An arginine set among leucines on a strand is the most distinctive residue of the site studied here, on the gliding motility lipoprotein GldH from Porphyromonas sp. The binder was a helical miniprotein of 75 residues. All structures and outcomes below were predicted rather than measured, and real binding may differ.

Target sequence: MTFLSACQFLGSSATSWTMIEVDAQTFAQGKKISELILVEQGHRSYKIDLLVLHNNDTEQMSAKLDLAVESIQGKEIYHTTVPIVFAEKPGLWQKFGLVSHEVNVRLANPIYIDNPGLYRFSFAQSKAKGIQGITLIGFKLQE

Starting binder: SARERRRLAELALKILYRRYPDLKKPSLENLREAIREAIRRSGASRADSLSEEFIEAAALWSGAYTEDEVREAAQ

Each step mutated the template, the best binder so far. The first template had no reliably predicted position on the target.

Step 1. I'd call Tyr17Glu, Arg18Asn and Leu60Lys a predicted loser for binding. They removed an aromatic ring and a positive charge from helix 1 and put a charge on helix 4. Neither design docked convincingly, so contacts could not explain the decline.

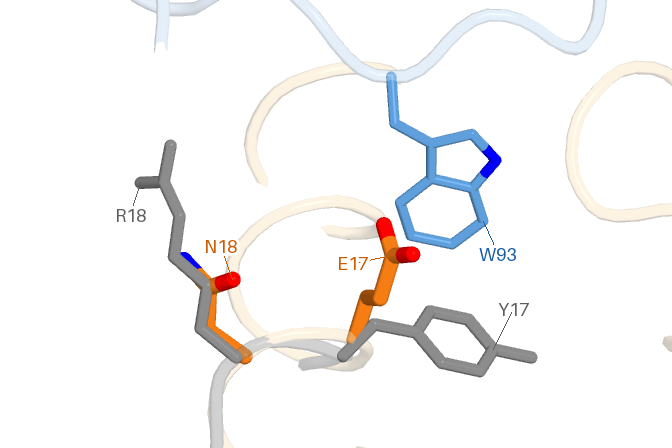
Tyr17Glu and Arg18Asn near target Trp93, with the old binder laid onto the new pose, old side chains gray, new ones orange and target residues blue. Dashes in these pictures mark polar contacts in a single prediction; a bond that most other predictions lack is treated as absent in the text.

Step 2. When Arg6Gln and Leu13Ile entered the template, predicted binding declined. Helix 1 lost a charge and gained a beta-branched side chain, and the binder's placement stayed uncertain.

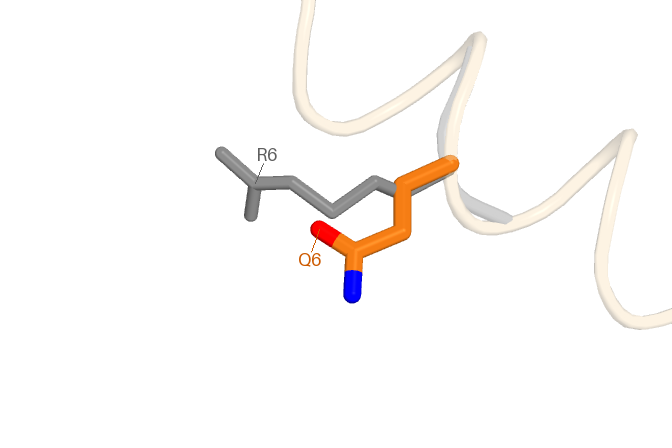
Arg6Gln, with the old binder laid onto the new pose and no target residue close enough to draw.

Step 3. With Arg6Tyr, Leu13Val and Lys24Tyr introduced, modelled affinity fell. Tyrosines replaced positive charges in helix 1 and the following loop, and position 13 shrank, but no dependable interface emerged.

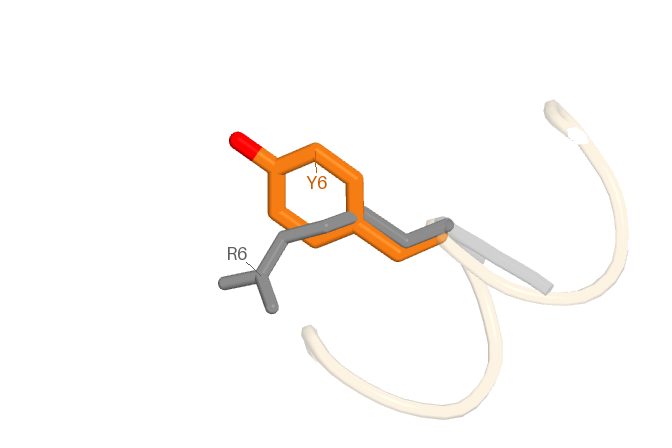
Arg6Tyr, with the old binder overlaid on the new pose and no target residue nearby.

Step 4. I'd call Lys14Arg, Glu53Tyr and Glu56Tyr a loser for computed binding. Helix 1 kept its charge while helix 4 traded two acids for aromatic rings. The binder still could not be placed reliably.

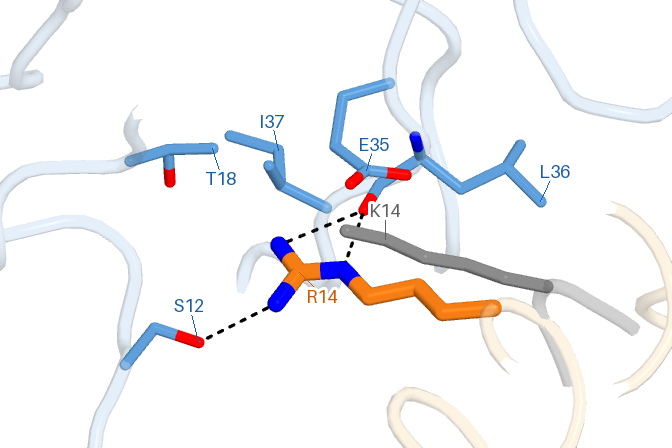
Lys14Arg with target Ser12, Thr18, Glu35, Leu36 and Ile37.

Step 5. When Ala2Phe, Arg6Leu and Lys14Asn were introduced, expected binding weakened. The start of helix 1 became more hydrophobic, yet docking remained doubtful, and the starting design stayed the template.

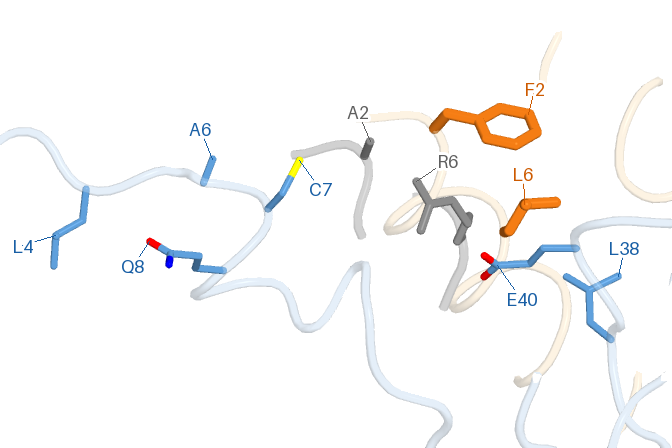
Arg6Leu and Ala2Phe with target Leu4, Ala6, Cys7, Gln8, Leu38 and Glu40.

Step 6. With Pro21Trp and Asn30Glu introduced, predicted affinity rose, and both were carried forward. The binder now had a credible pose, in which its loop residue Trp21 lay against target Leu36, Glu70, Ser71, Ile72, Leu118, Tyr119 and Arg120. Glu30, on binder helix 2, made no lasting contact. The broad indole plausibly anchored the binder on this partly hydrophobic patch, although neither mutation was tested alone.

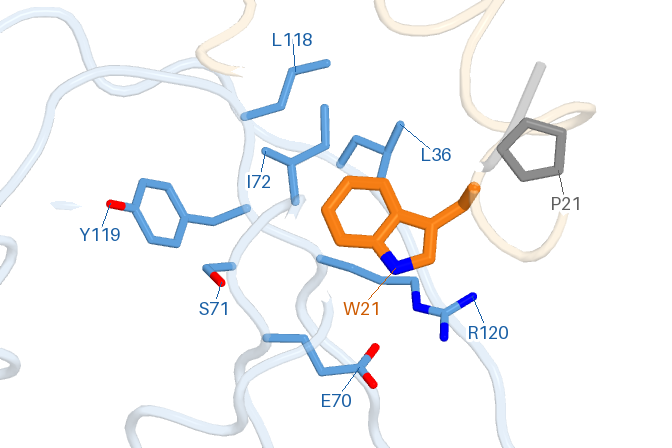
Pro21Trp with target Leu36, Glu70, Ser71, Ile72, Leu118, Tyr119 and Arg120.

Step 7. I'd call Arg3Glu and Leu60Glu a large predicted winner, and both joined the template. On helix 4, Glu60 rested against target Pro116, whereas Leu60 had made no consistent contact. Position 3, on helix 1, stayed off the interface.

The pose shifted. Binder Arg7 gained a salt bridge to target Glu40, while binder Lys14 and Trp61 settled against target Leu118 and Leu38, respectively. Binder Tyr17 and Trp21 left target Leu118, and binder Asp22 lost its salt bridge to target Arg120. The gain may have come from this rearrangement, which drew helix 4 onto the target, but I could not assign it to either mutation.

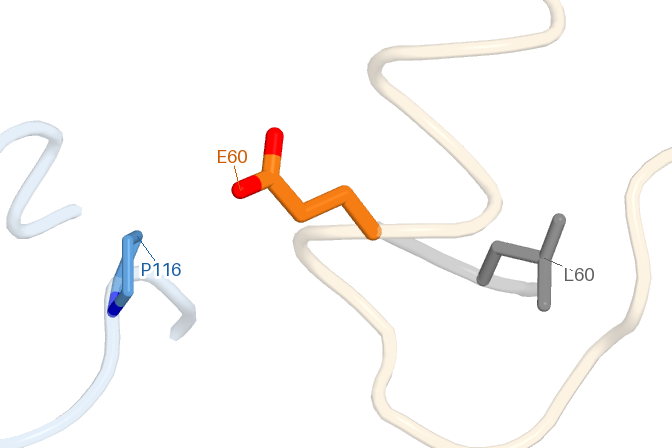
Leu60Glu with target Pro116.

Step 8. When Glu10Tyr, Lys14Arg and Glu60Tyr entered the template, modelled binding declined sharply. Binder Glu10 had lain against target Leu38, Lys14 against target Leu36 and Leu118, and Glu60 against target Pro116. Afterwards there was no trustworthy pose. Glutamate and lysine can pack through their slender methylene stems, and the bulkier replacements may not have fitted.

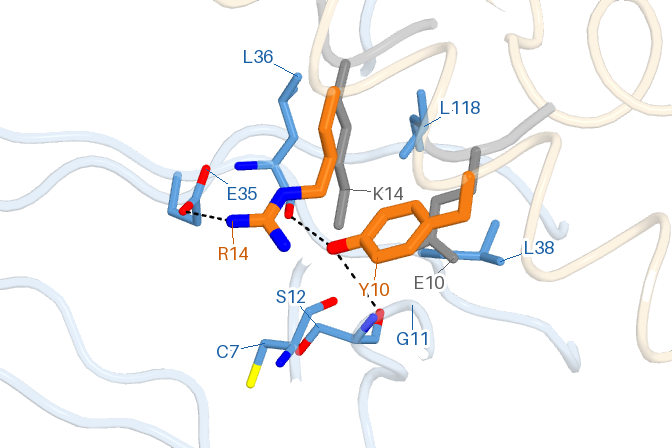
Glu10Tyr and Lys14Arg with target residues including Glu35, Leu36, Leu38 and Leu118.

Step 9. With Glu33Ala and Arg40Ser introduced, computed affinity held steady, and the template was unchanged. Neither helix 2 position engaged the target before or after, which probably explained why their charges could be spared.

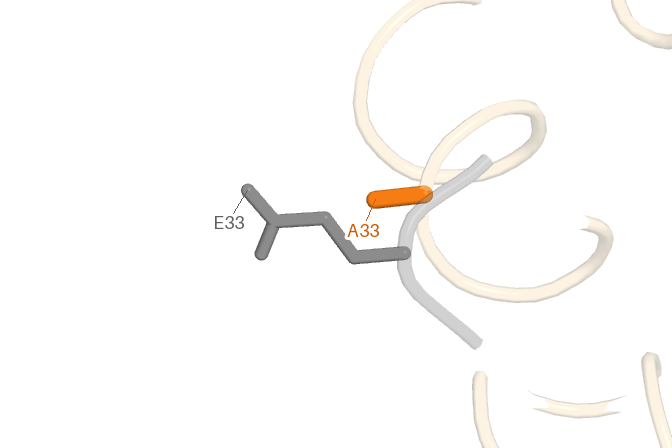
Glu33Ala, with no target residue close enough to draw.

Step 10. I'd call Arg40Ser and Ala58Val neutral for predicted binding, and the pair was not adopted. These positions, on helices 2 and 4, remained out of regular contact. A backbone hydrogen bond between binder Gly63 and target Gln73 disappeared at no evident cost.

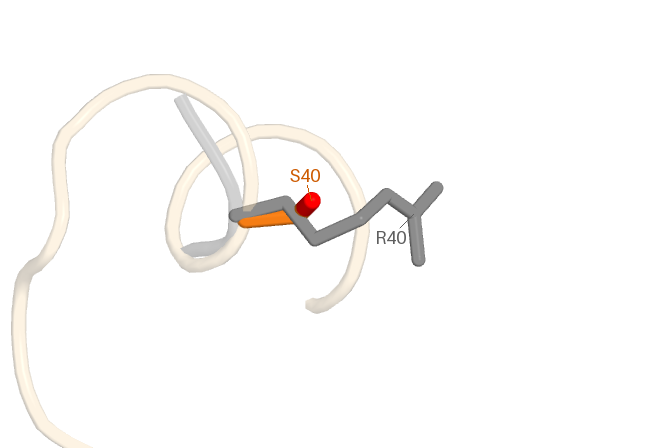
Arg40Ser, with no target residue within drawing range.

Step 11. When Trp21Pro, Ser49Val and Ala58Val were introduced, predicted binding improved, and all three were kept. Binder Trp21 had covered target Leu36, Glu70, Ile72 and Arg120; the restored proline instead made a backbone hydrogen bond to that arginine. Target Gln73 gained a backbone hydrogen bond with binder Lys24 and lost the one with Gly63. Neither valine, on helices 3 and 4, held a contact. The tryptophan had perhaps become dispensable once helix 4 was engaged, and proline may have stiffened the loop, though its share was not isolated.

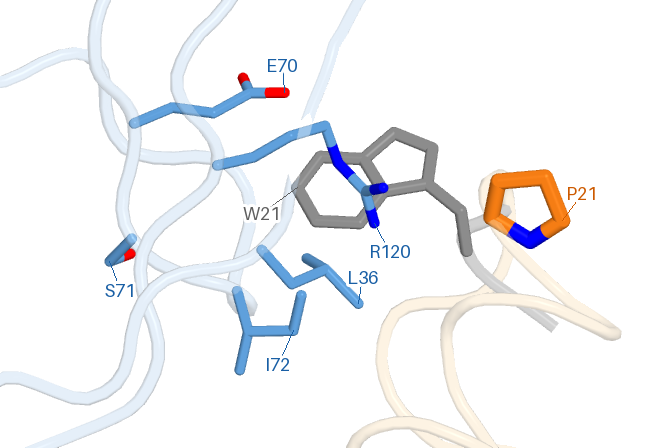
Trp21Pro with target Leu36, Glu70, Ser71, Ile72 and Arg120.

Step 12. With Arg5Ser and Ile39Leu introduced, expected affinity stayed about level, and neither was retained. Both positions, on helices 1 and 2, lay outside the interface with either side chain.

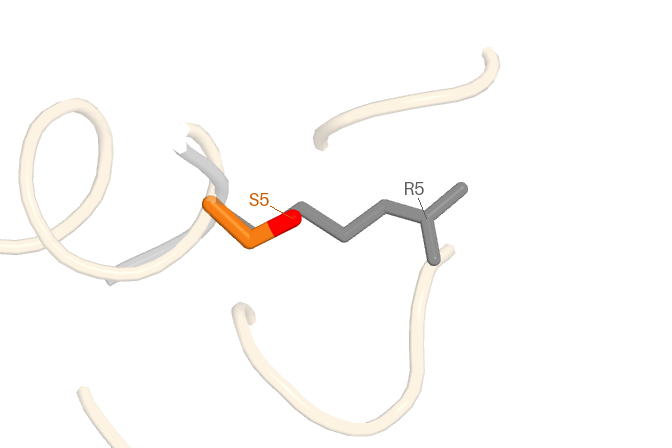
Arg5Ser, with no target residue near enough to show.

Step 13. I'd call Tyr20His, Glu33Ala and Ala59Ser neutral for modelled binding, so the template stood. None of these positions, in the loop, helix 2 and helix 4, touched the target consistently. Binder Pro21 lost its hydrogen bond to target Arg120, suggesting that this bond was not essential.

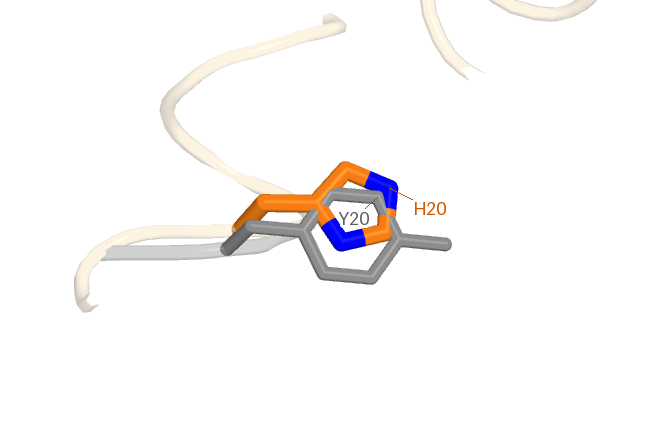
Tyr20His, with no target residue close enough to draw.

Step 14. When Leu13Lys and Ser62Gly entered the template, computed binding dropped steeply. Leu13, on helix 1, had only grazed target Leu118, and Ser62, on helix 4, had made a backbone hydrogen bond to target Gln73. The variant no longer docked reliably. Lysine may have brought charge into a hydrophobic spot, or glycine may have loosened the helix presenting that bond.

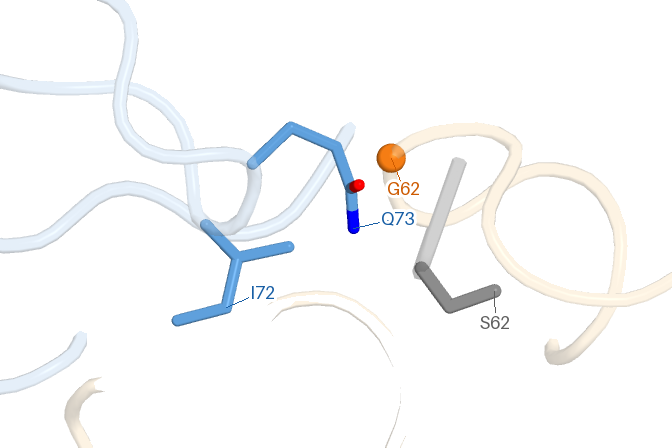
Ser62Gly with target Ile72 and Gln73, the variant laid onto the earlier design's pose.

Step 15. With Leu13Met, Tyr17His and Pro21Glu introduced, predicted affinity fell a long way. On helix 1, Met13 still brushed target Leu118, and His17 kept the contact with target Ile72 while adding a backbone hydrogen bond to target Arg120. Binder Glu21 merely skimmed that arginine, losing the proline's bond. The pose moved: binder Leu11 met target Phe9, and binder Lys24 lost both its packing and its hydrogen bond with target Gln73. Disturbing the loop's hold plausibly outweighed the new contacts.

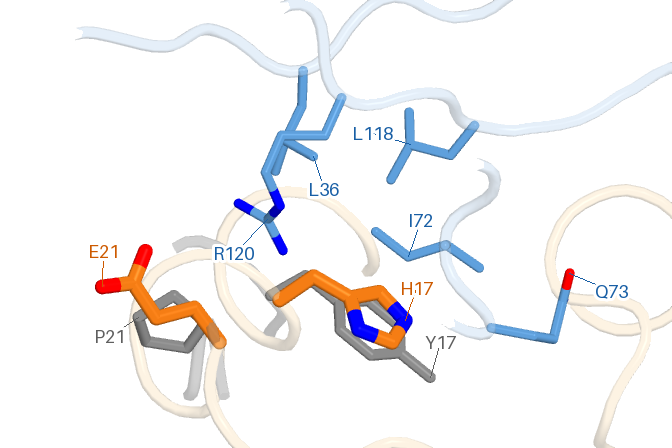
Tyr17His and Pro21Glu with target Leu36, Ile72, Gln73, Leu118 and Arg120.

Step 16. I'd call Tyr17Ala, Pro21Ile and Lys24Asn a heavy loser for predicted binding. Binder Tyr17 had leaned on target Ile72; in the shifted pose, binder Ala17 and Arg18 met target Leu36. Ala17 and Ile21 both made backbone hydrogen bonds to target Arg120, but Asn24 scarcely reached target Gln73, which the lysine had packed against and bonded. As in step 15, a smaller residue 17, loss of the proline and a weaker hold on Gln73 came together, so their effects could not be separated.

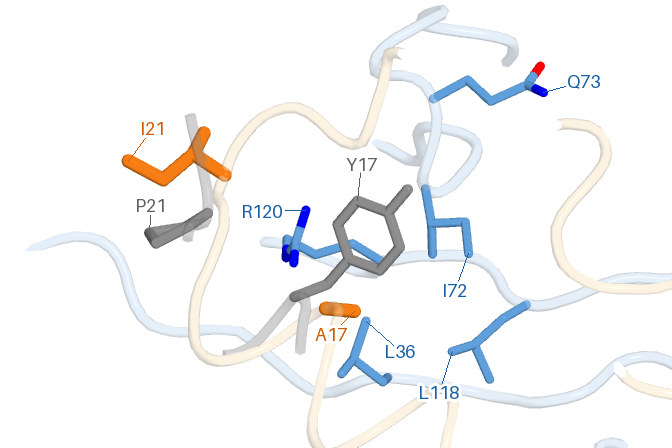
Tyr17Ala and Pro21Ile with target Leu36, Ile72, Gln73, Leu118 and Arg120.

The best design was the template from step 11, carrying Arg3Glu, Asn30Glu, Ser49Val, Ala58Val and Leu60Glu. It was predicted to bind far better than the start, with a confidently modelled interface.

Final binder: SAEERRRLAELALKILYRRYPDLKKPSLEELREAIREAIRRSGASRADVLSEEFIEAVAEWSGAYTEDEVREAAQ

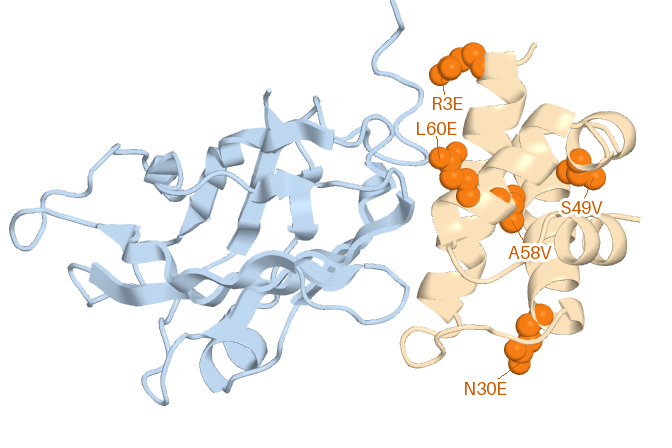
The whole final complex, with the target pale blue, the binder pale orange and side chains that differ from the start as orange spheres.

The predictions favored a binder that covered the target's strand leucines and held the neighboring loops. On helix 1, that meant long, flexible side chains, with Glu10 on target Leu38 and Lys14 on target Leu36 and Leu118. Aromatic Tyr17 rested on target Ile72, and positive Arg18 formed a salt bridge with target Glu35. In the binder's loop, rigid Pro21 and long Lys24 made backbone hydrogen bonds to target Arg120 and Gln73, respectively. On helix 4, Glu60 met target Pro116 and small Ser62 bonded to target Gln73. Between them, the large aromatic Trp61 spanned target Leu38, Glu40, Pro116 and Gly117 and bonded backbone to backbone with Leu118, although it was never varied.

Because mutations came in groups, the cautions were inferences too. The predictions disfavored combinations that added bulk at binder positions 10, 14 and 60, paired a charge at 13 with glycine at 62, or shrank Tyr17 while releasing target Gln73. Changes confined to positions off the established interface made little predicted difference.